Target, the bacterial UPF0178 protein Lmo1456: MECVPQILVDADACPVKAEIKQVAKEFQLEVTFVASFNHYSVNTNGENWIFVDTGKESADMRMMNLAKKGDIIVTQDIGLASILLAKGTFVFSNRGELYREEEMSLMLDIRYRHAKERQQGKYSKGPKAMSDQDRSLFKDRLTTFLQNK

Starting minibinder: SLLDKIKDLVKRAEEIDDWDEFNKVYKEGFKVAKRFRDEYPEDDKDYQEGFKLYRQIVERKLEFLREAQ

Computed backbone of the complex, before any changes:
Amino acid sequence: MECVPQILVDADACPVKAEIKQVAKEFQLEVTFVASFNHYSVNTNGENWIFVDTGKESADMRMMNLAKKGDIIVTQDIGLASILLAKGTFVFSNRGELYREEEMSLMLDIRYRHAKERQQGKYSKGPKAMSDQDRSLFKDRLTTFLQNK
Amino acid sequence: SLLDKIKDLVKRAEEIDDWDEFNKVYKEGFKVAKRFRDEYPEDDKDYQEGFKLYRQIVERKLEFLREAQ
């Protein structure tokens, strides 16, 4: 049955791994975490981890090759998201927001225009720490999506 | 062919320096990529090549964004 989706996670900077595992367990979905080789994580209790050798390929290249239509993807990488949306996957941010091509294109257009107007070293905000409320919202968003599938 | 379409779009995407004109090509590239998804099995050589070429268009978009900063 190729209709059963899996969850693929861009794991290097993902702060909600525990939340993903909790939701996947509830819905009996397979989860695969893709991470760079320079950091080890032991596969325990049925977790699937793929560690990529950064000298041969990137984590995003591996995720591109693994992803199939209907899969659920968690990533903050806009380039990876754009490709995987075209493959027919459902792409979530680390905050549980579902990427849509139209909305992402509009956001990037606004970002481009604002950057061109300023023409200076761009302010680059670092990621904010995830609060308990942020983690709960991620779980709620992913759970709601899966309930409606 | 669908490969001929995406090859043409890649060539045009690399030659365009205007964001608005580029995004017209990008939107068409996205539509063609979805056709590869819908018309080819995932292990087909043309599917793989089509998404490899679409990735080049996405990389050009990221280059625009990087250069604007």

The site was largely helical. On the target, Met61, Met64, Gly79, Ile83 and Ala86 formed a mostly nonpolar stretch, with Lys68, Lys69 and Lys87 to one side and Glu101, Leu108, Asp109 and Tyr112 along another. The binder met this surface with its second and third helices and the loop between them.

All structures and outcomes here came from a predictive model, and real binding may differ. Each round mutated the parent, meaning the best design up to that point, and was compared with it.

## Round 1

L62E and L65Y, both in helix 3, were predicted to weaken binding greatly. The leucines had rested on target Gly79 and on Leu108 and Tyr112, respectively. The variant could not be placed reliably, so the effects of the new charge and the larger ring remained unclear.

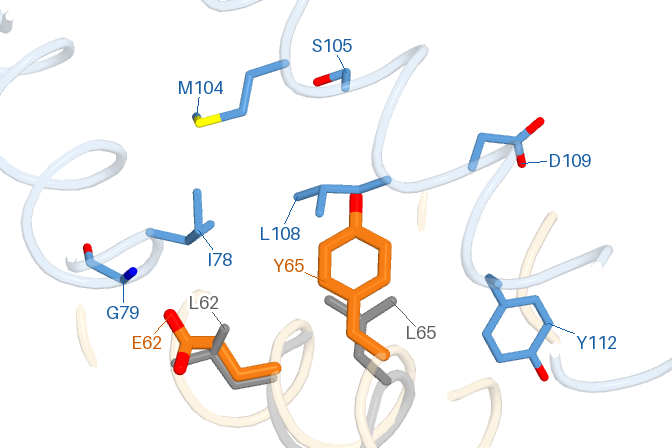
L62E and L65Y near target Gly79, Leu108 and Tyr112, with old side chains gray, new ones orange and target residues blue. In every panel, a dashed line is a polar contact in that particular model; some don't hold up in repeat predictions, and the text doesn't count them.

## Round 2

With D20E, V58L and L65Y, the design ranked far worse. In helix 2, Asp20 had paired with target Arg113; in helix 3, Val58 had fitted against target Gly79, Ser82 and Ile83. Longer side chains may have crowded these spots, but no dependable complex emerged.

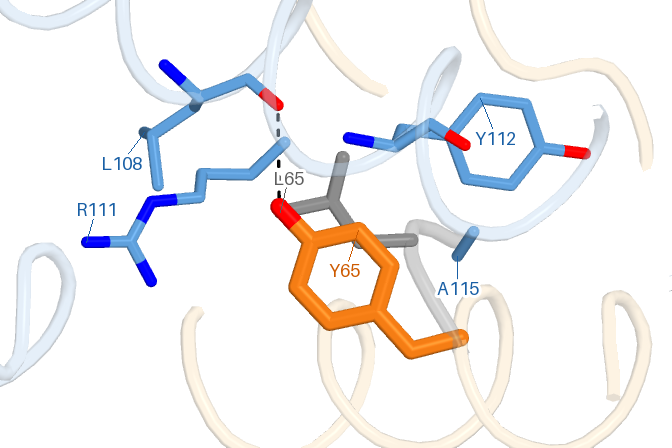
L65Y beside target Leu108, Arg111, Tyr112 and Ala115.

## Round 3

F51N and A68Y, in helix 3, made the design much less likely to bind, by the model. Asn51 lost the phenylalanine's hold on target Ala86 and Lys87. Ala68 had lain against target Tyr112 and Lys116, whereas Tyr68 hydrogen-bonded to the target's Met130 backbone in a different binding arrangement. Losing one ring or accommodating the other could have displaced the binder.

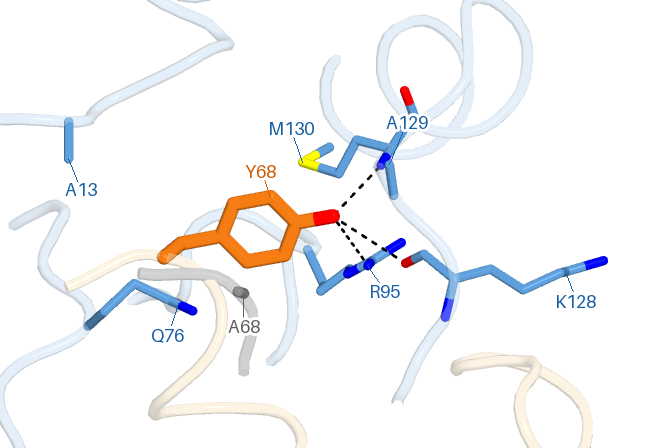
A68Y with target Lys128, Ala129 and Met130.

## Round 4

Y26Q, F51Y and L62F were expected to reduce affinity sharply. In helix 2, Tyr26 had hydrogen-bonded to target Glu101, which glutamine only grazed. Tyr51 gained a hydrogen bond to the target's Ala86 backbone while binder Arg37 lost its own, suggesting competition. Phe62 added contact with target Ile78, evidently without compensating.

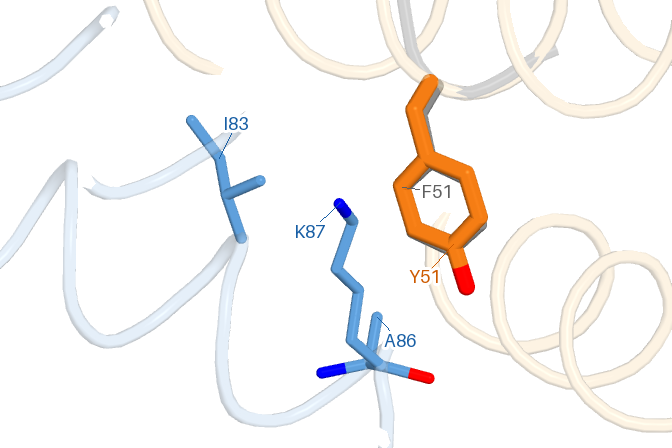
F51Y against target Ile83, Ala86 and Lys87.

## Round 5

D38S, L62A and F64E gave what was expected to be a much weaker binder. They removed Asp38's salt bridge to target Lys69, shortened the side chain over target Gly79, and replaced the ring against target Tyr112 with an acid. The model found no convincing placement.

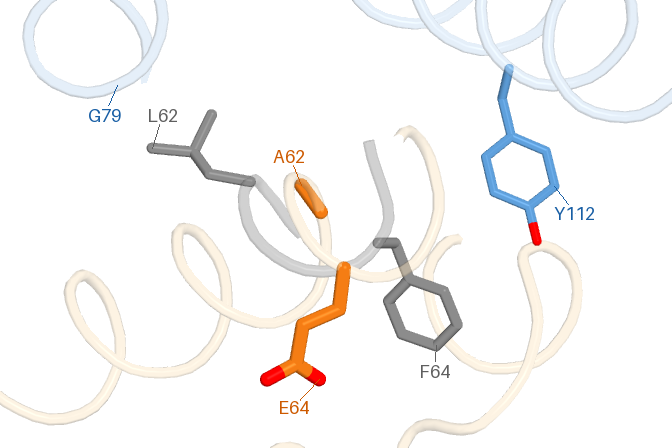
L62A and F64E near target Gly79 and Tyr112.

## Round 6

R55S and F64D, in helix 3, ranked far worse. Arginine's long aliphatic stem had covered target Met61, Met64 and Ile83; serine reached only Ile83. Asp64 left target Tyr112 and merely brushed Gln119, and the binder shifted. Both mutations removed nonpolar surface, a plausible cause.

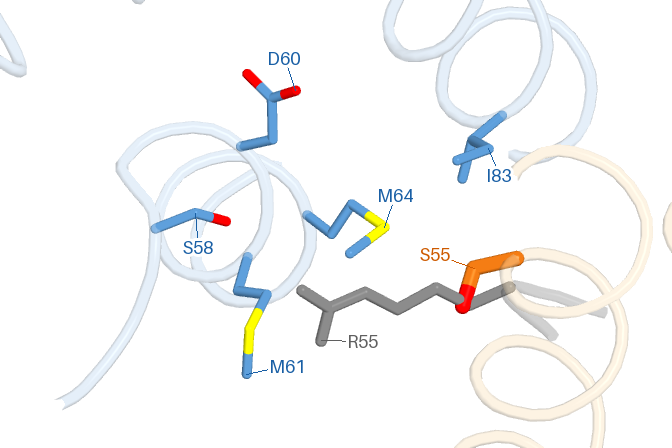
R55S facing target Met61, Met64 and Ile83.

## Round 7

The model predicted that R55Y and L65F would weaken binding. Tyr55 kept arginine's nonpolar contacts and hydrogen-bonded to target Ser58, while Phe65 extended its reach to target Arg111 and Ala115. Binder Tyr26 lost its hydrogen bond to target Glu101, but the contacts offered no clear explanation overall.

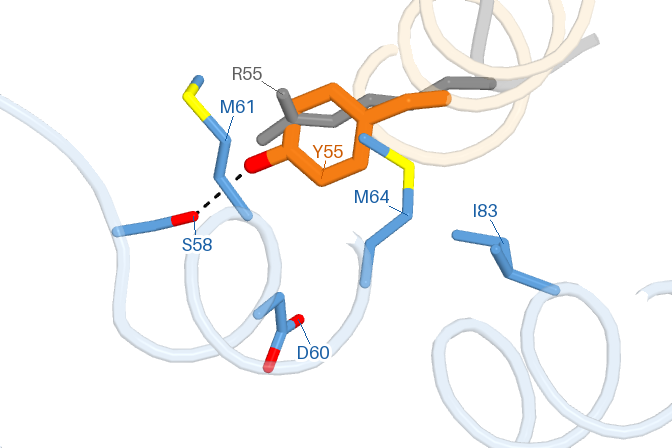
R55Y with target Ser58, Met61, Met64 and Ile83.

## Round 8

After A33V, R37I and Y54A, binding was much less likely, by the model. In helix 2, Val33 made no lasting contact, and Ile37 could not donate arginine's hydrogen bond to the target's Ala86 backbone. In helix 3, Ala54 gave up most of tyrosine's contact with target Ile83 and Ala86. The binder moved, perhaps because its grip around Ala86 had loosened.

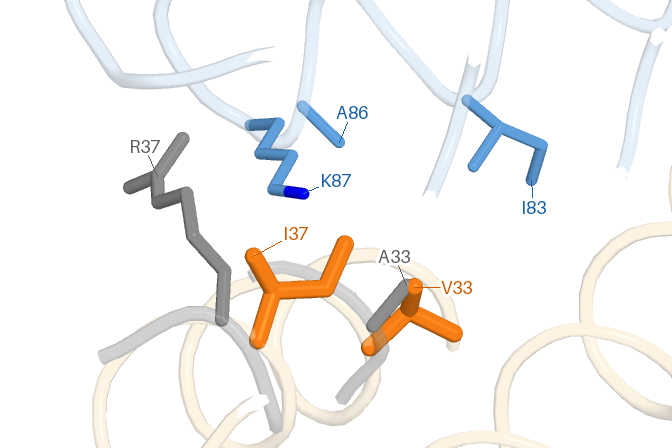
R37I and A33V near target Ile83, Ala86 and Lys87.

## Round 9

W19T, R37Q and V58W were predicted to weaken binding severely. Trp19, in helix 2, had hydrogen-bonded to target Asp109 and leaned on Tyr112. Removing that ring, shortening Arg37 or forcing tryptophan into valine's space might each have hurt; the complex was too uncertain to tell.

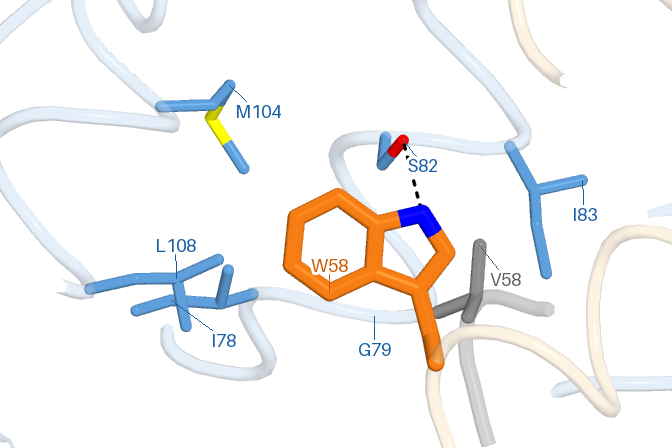
V58W among target Gly79, Ser82, Ile83 and Leu108.

## Round 10

A large drop in affinity was expected from F51Q, R55Y and Q69E. Gln51 kept target Lys87 but lost Ala86, and Tyr55 no longer reached target Met61. At the binder's C-terminus, Glu69 formed a salt bridge with target Arg111. That peripheral pairing apparently could not offset thinner central packing.

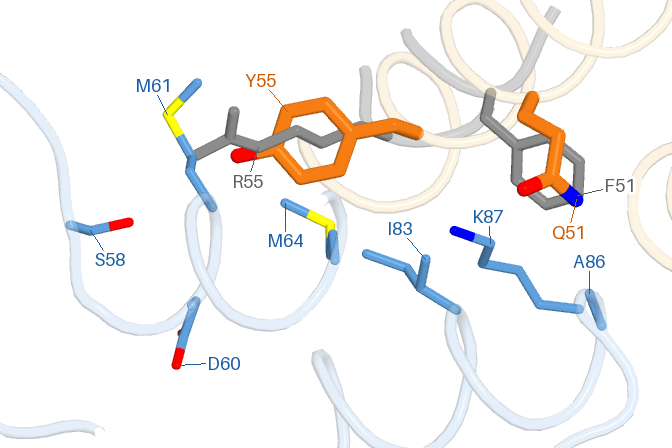
R55Y and F51Q with target Met61, Met64, Ile83, Ala86 and Lys87.

## Round 11

The variant carrying Y26R, E42F and Q69E ranked far worse. Arg26 paired with target Glu101 and hydrogen-bonded to Ser105, and Glu69 again paired with target Arg111. In the loop, Phe42 still touched target Lys68 but lacked glutamate's hydrogen bond to the Lys69 backbone. Losing that bond or the Tyr26 ring may have outweighed the salt bridges.

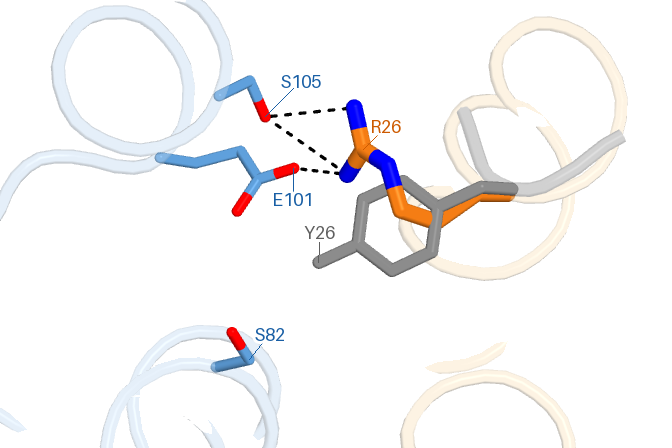
Y26R beside target Ser82, Glu101 and Ser105.

## Round 12

Y26M, E42L and F64H were expected to make a far weaker binder. Met26 only skimmed target Ser82, Leu42 lost the loop's hold on target Lys68 and Lys69, and His64 scarcely met target Tyr112. Contact thinned at all three positions, which probably explained the decline. The starting design remained the parent.

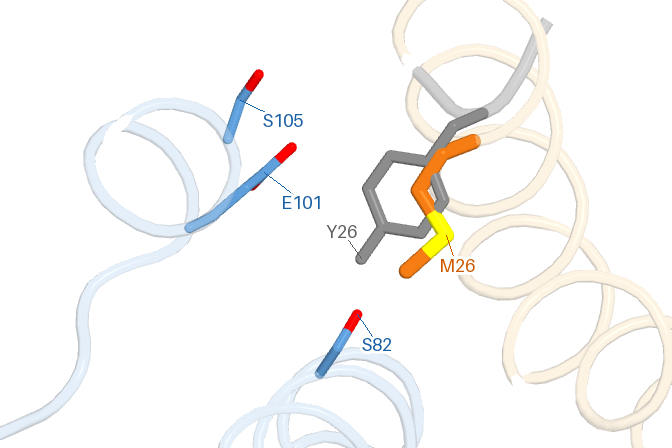
Y26M near target Ser82, Glu101 and Ser105.

## Round 13

N23L, R55F and L65Y were predicted to strengthen binding, and the variant became the parent. In helix 2, Asn23 had made no lasting contact, whereas leucine lay against target Asp109. Phe55 retained arginine's nonpolar contacts and added target Asp60; Tyr65 kept target Tyr112 and traded Leu108 for Arg111.

Binder Trp19 now reached target Leu108, and Tyr26 settled against target Ser82 and Ser105, giving up its hydrogen bond to Glu101. Broader packing may have helped, though this round alone could not assign credit.

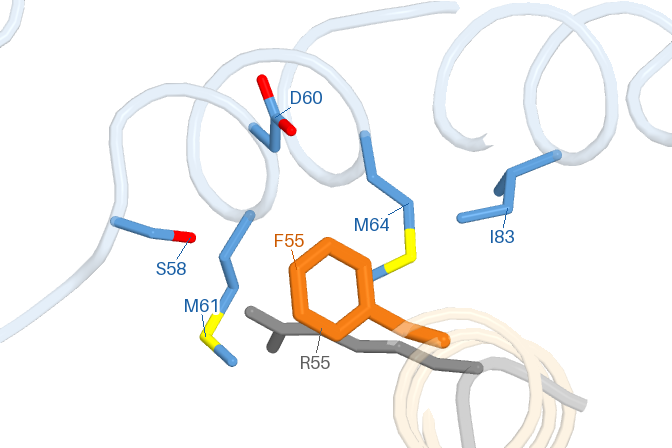
R55F with target Asp60, Met61, Met64 and Ile83.

## Round 14

By the model, K27R, F30I and E42V left the design far less likely to bind. In helix 2, Lys27 had touched target Ser105, and Phe30 had spanned target Ser82, Leu85, Ala86 and Glu101. Isoleucine would cover less, and Val42 lacked glutamate's hydrogen-bonding group, but no trustworthy structure was available to check either idea.

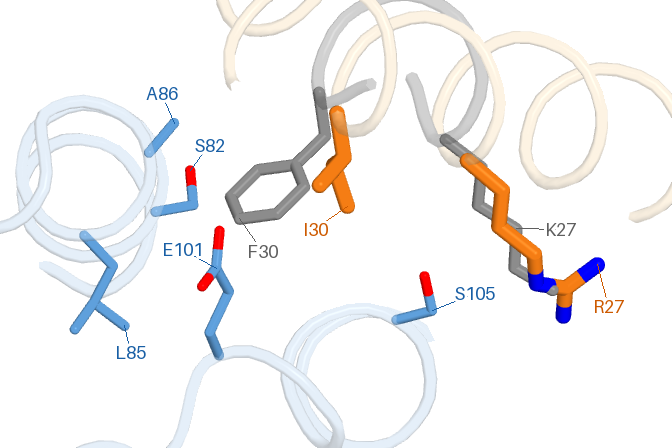
F30I and K27R near target Ser82, Leu85, Ala86, Glu101 and Ser105.

## Round 15

R37K and Y47F were expected to reduce affinity greatly, and the binder's position became uncertain. Arg37 had bonded to the target's Ala86 backbone, and both it and Tyr47, in helix 3, had contacted target Lys87. Charge and ring were preserved, suggesting that the guanidinium group, the hydroxyl or both mattered.

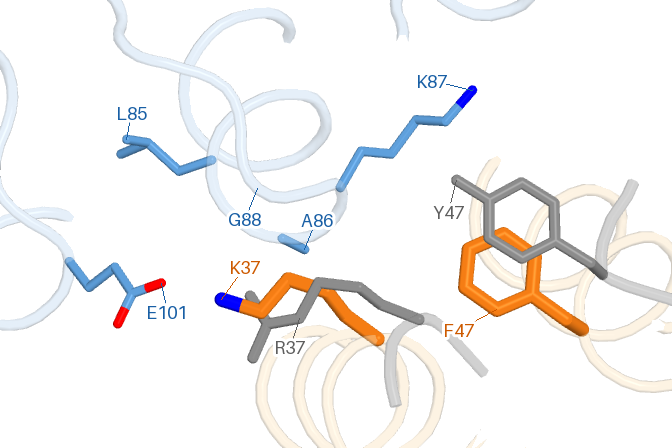
R37K and Y47F around target Ala86, Lys87 and Gly88.

## Round 16

K27G and E67K left predicted binding about the same. Gly27 lost lysine's contact with target Ser105, and Lys67, late in helix 3, lost glutamate's faint touch on target Gln119. Both contacts seemed dispensable, but the mutations were not carried forward.

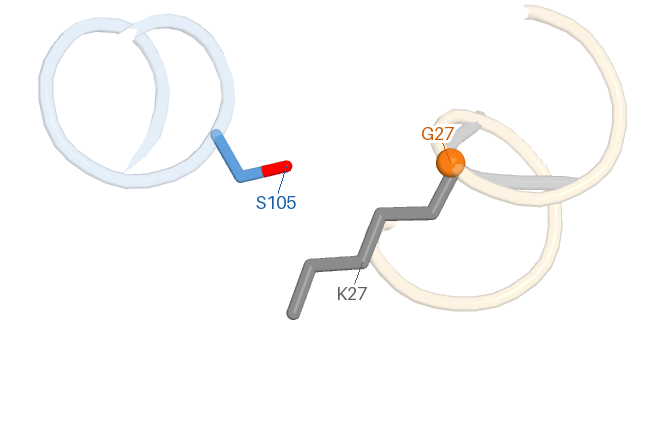
K27G opposite target Ser105.

## Round 17

With K34A and F64Y, the design ranked worse and was set aside. In helix 2, Lys34 had formed a salt bridge with target Glu101 and rested on Ala86; alanine retained only a trace of the latter contact. Tyr64 still met target Tyr112, making the lost lysine the likelier, though unproven, cause.

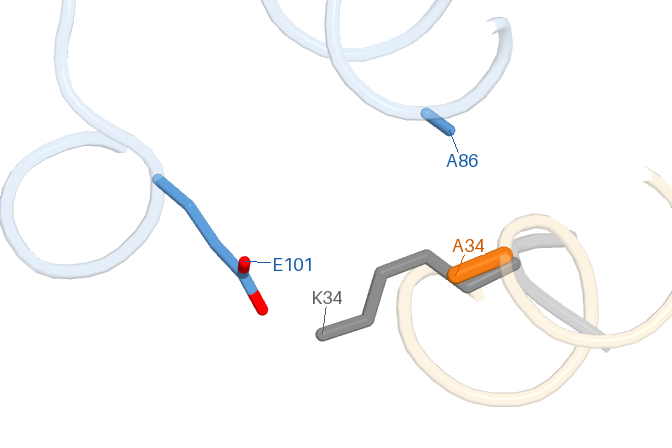
K34A near target Ala86 and Glu101.

## Round 18

F55R and L62E were expected to enhance affinity, and both were kept. The restored Arg55 covered target Met61, Met64 and Ile83 while adding a salt bridge to Asp60 and a hydrogen bond to Ser58, which phenylalanine could not offer. Position 62 had no stable target contact before or after. Binder Tyr54 gained a hydrogen bond to target Ser82, and Tyr65 one to the target's Leu108 backbone. The contacts pointed to arginine, although an indirect effect of Glu62 remained possible.

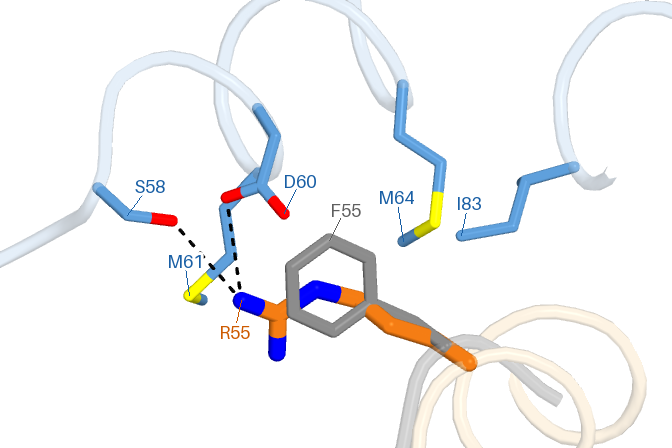
F55R with target Ser58, Asp60, Met61, Met64 and Ile83.

## The resulting design

Round 18 gave the best design overall: SLLDKIKDLVKRAEEIDDWDEFLKVYKEGFKVAKRFRDEYPEDDKDYQEGFKLYRQIVERKEEFYREAQ

It ranked better than the start, had a confidently modelled interface, and carried N23L, L62E and L65Y. Only N23L separated it from the poorly ranked round 1 variant, so Leu23 made the predicted difference in that background. It sat against target Leu108 and Asp109, plausibly helping to seat helix 2.

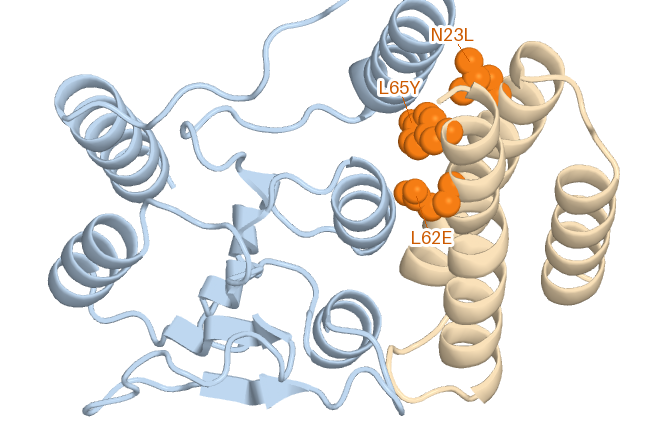
The final complex, with the target pale blue, the binder pale orange and side chains that differ from the start as orange spheres.

## What the target wants

The predictions favored broad packing supported by well-placed polar groups, although grouped mutations left most individual preferences tentative. Around target Leu108, Asp109 and Tyr112, they favored leucine at binder position 23 and rings at Trp19, Phe64 and Tyr65, with small Ala68 alongside. Over the target's Gly79 to Lys87 stretch, they favored aromatic Tyr26, Phe30, Tyr47, Phe51 and Tyr54 beside compact Val58.

Binder position 55 suited arginine, with its stem over the target's methionines and its charge by Asp60. The other favored polar links ran from binder Lys34 to target Glu101, Arg37 to the Ala86 backbone, and Glu42 to the Lys69 backbone. Positions 27 and 67 appeared tolerant.

The predictions argued against replacing interface rings with smaller or charged side chains, enlarging positions 58 or 68, and substituting Arg37 or Glu42. A new salt bridge at the edge did not make up for losses elsewhere.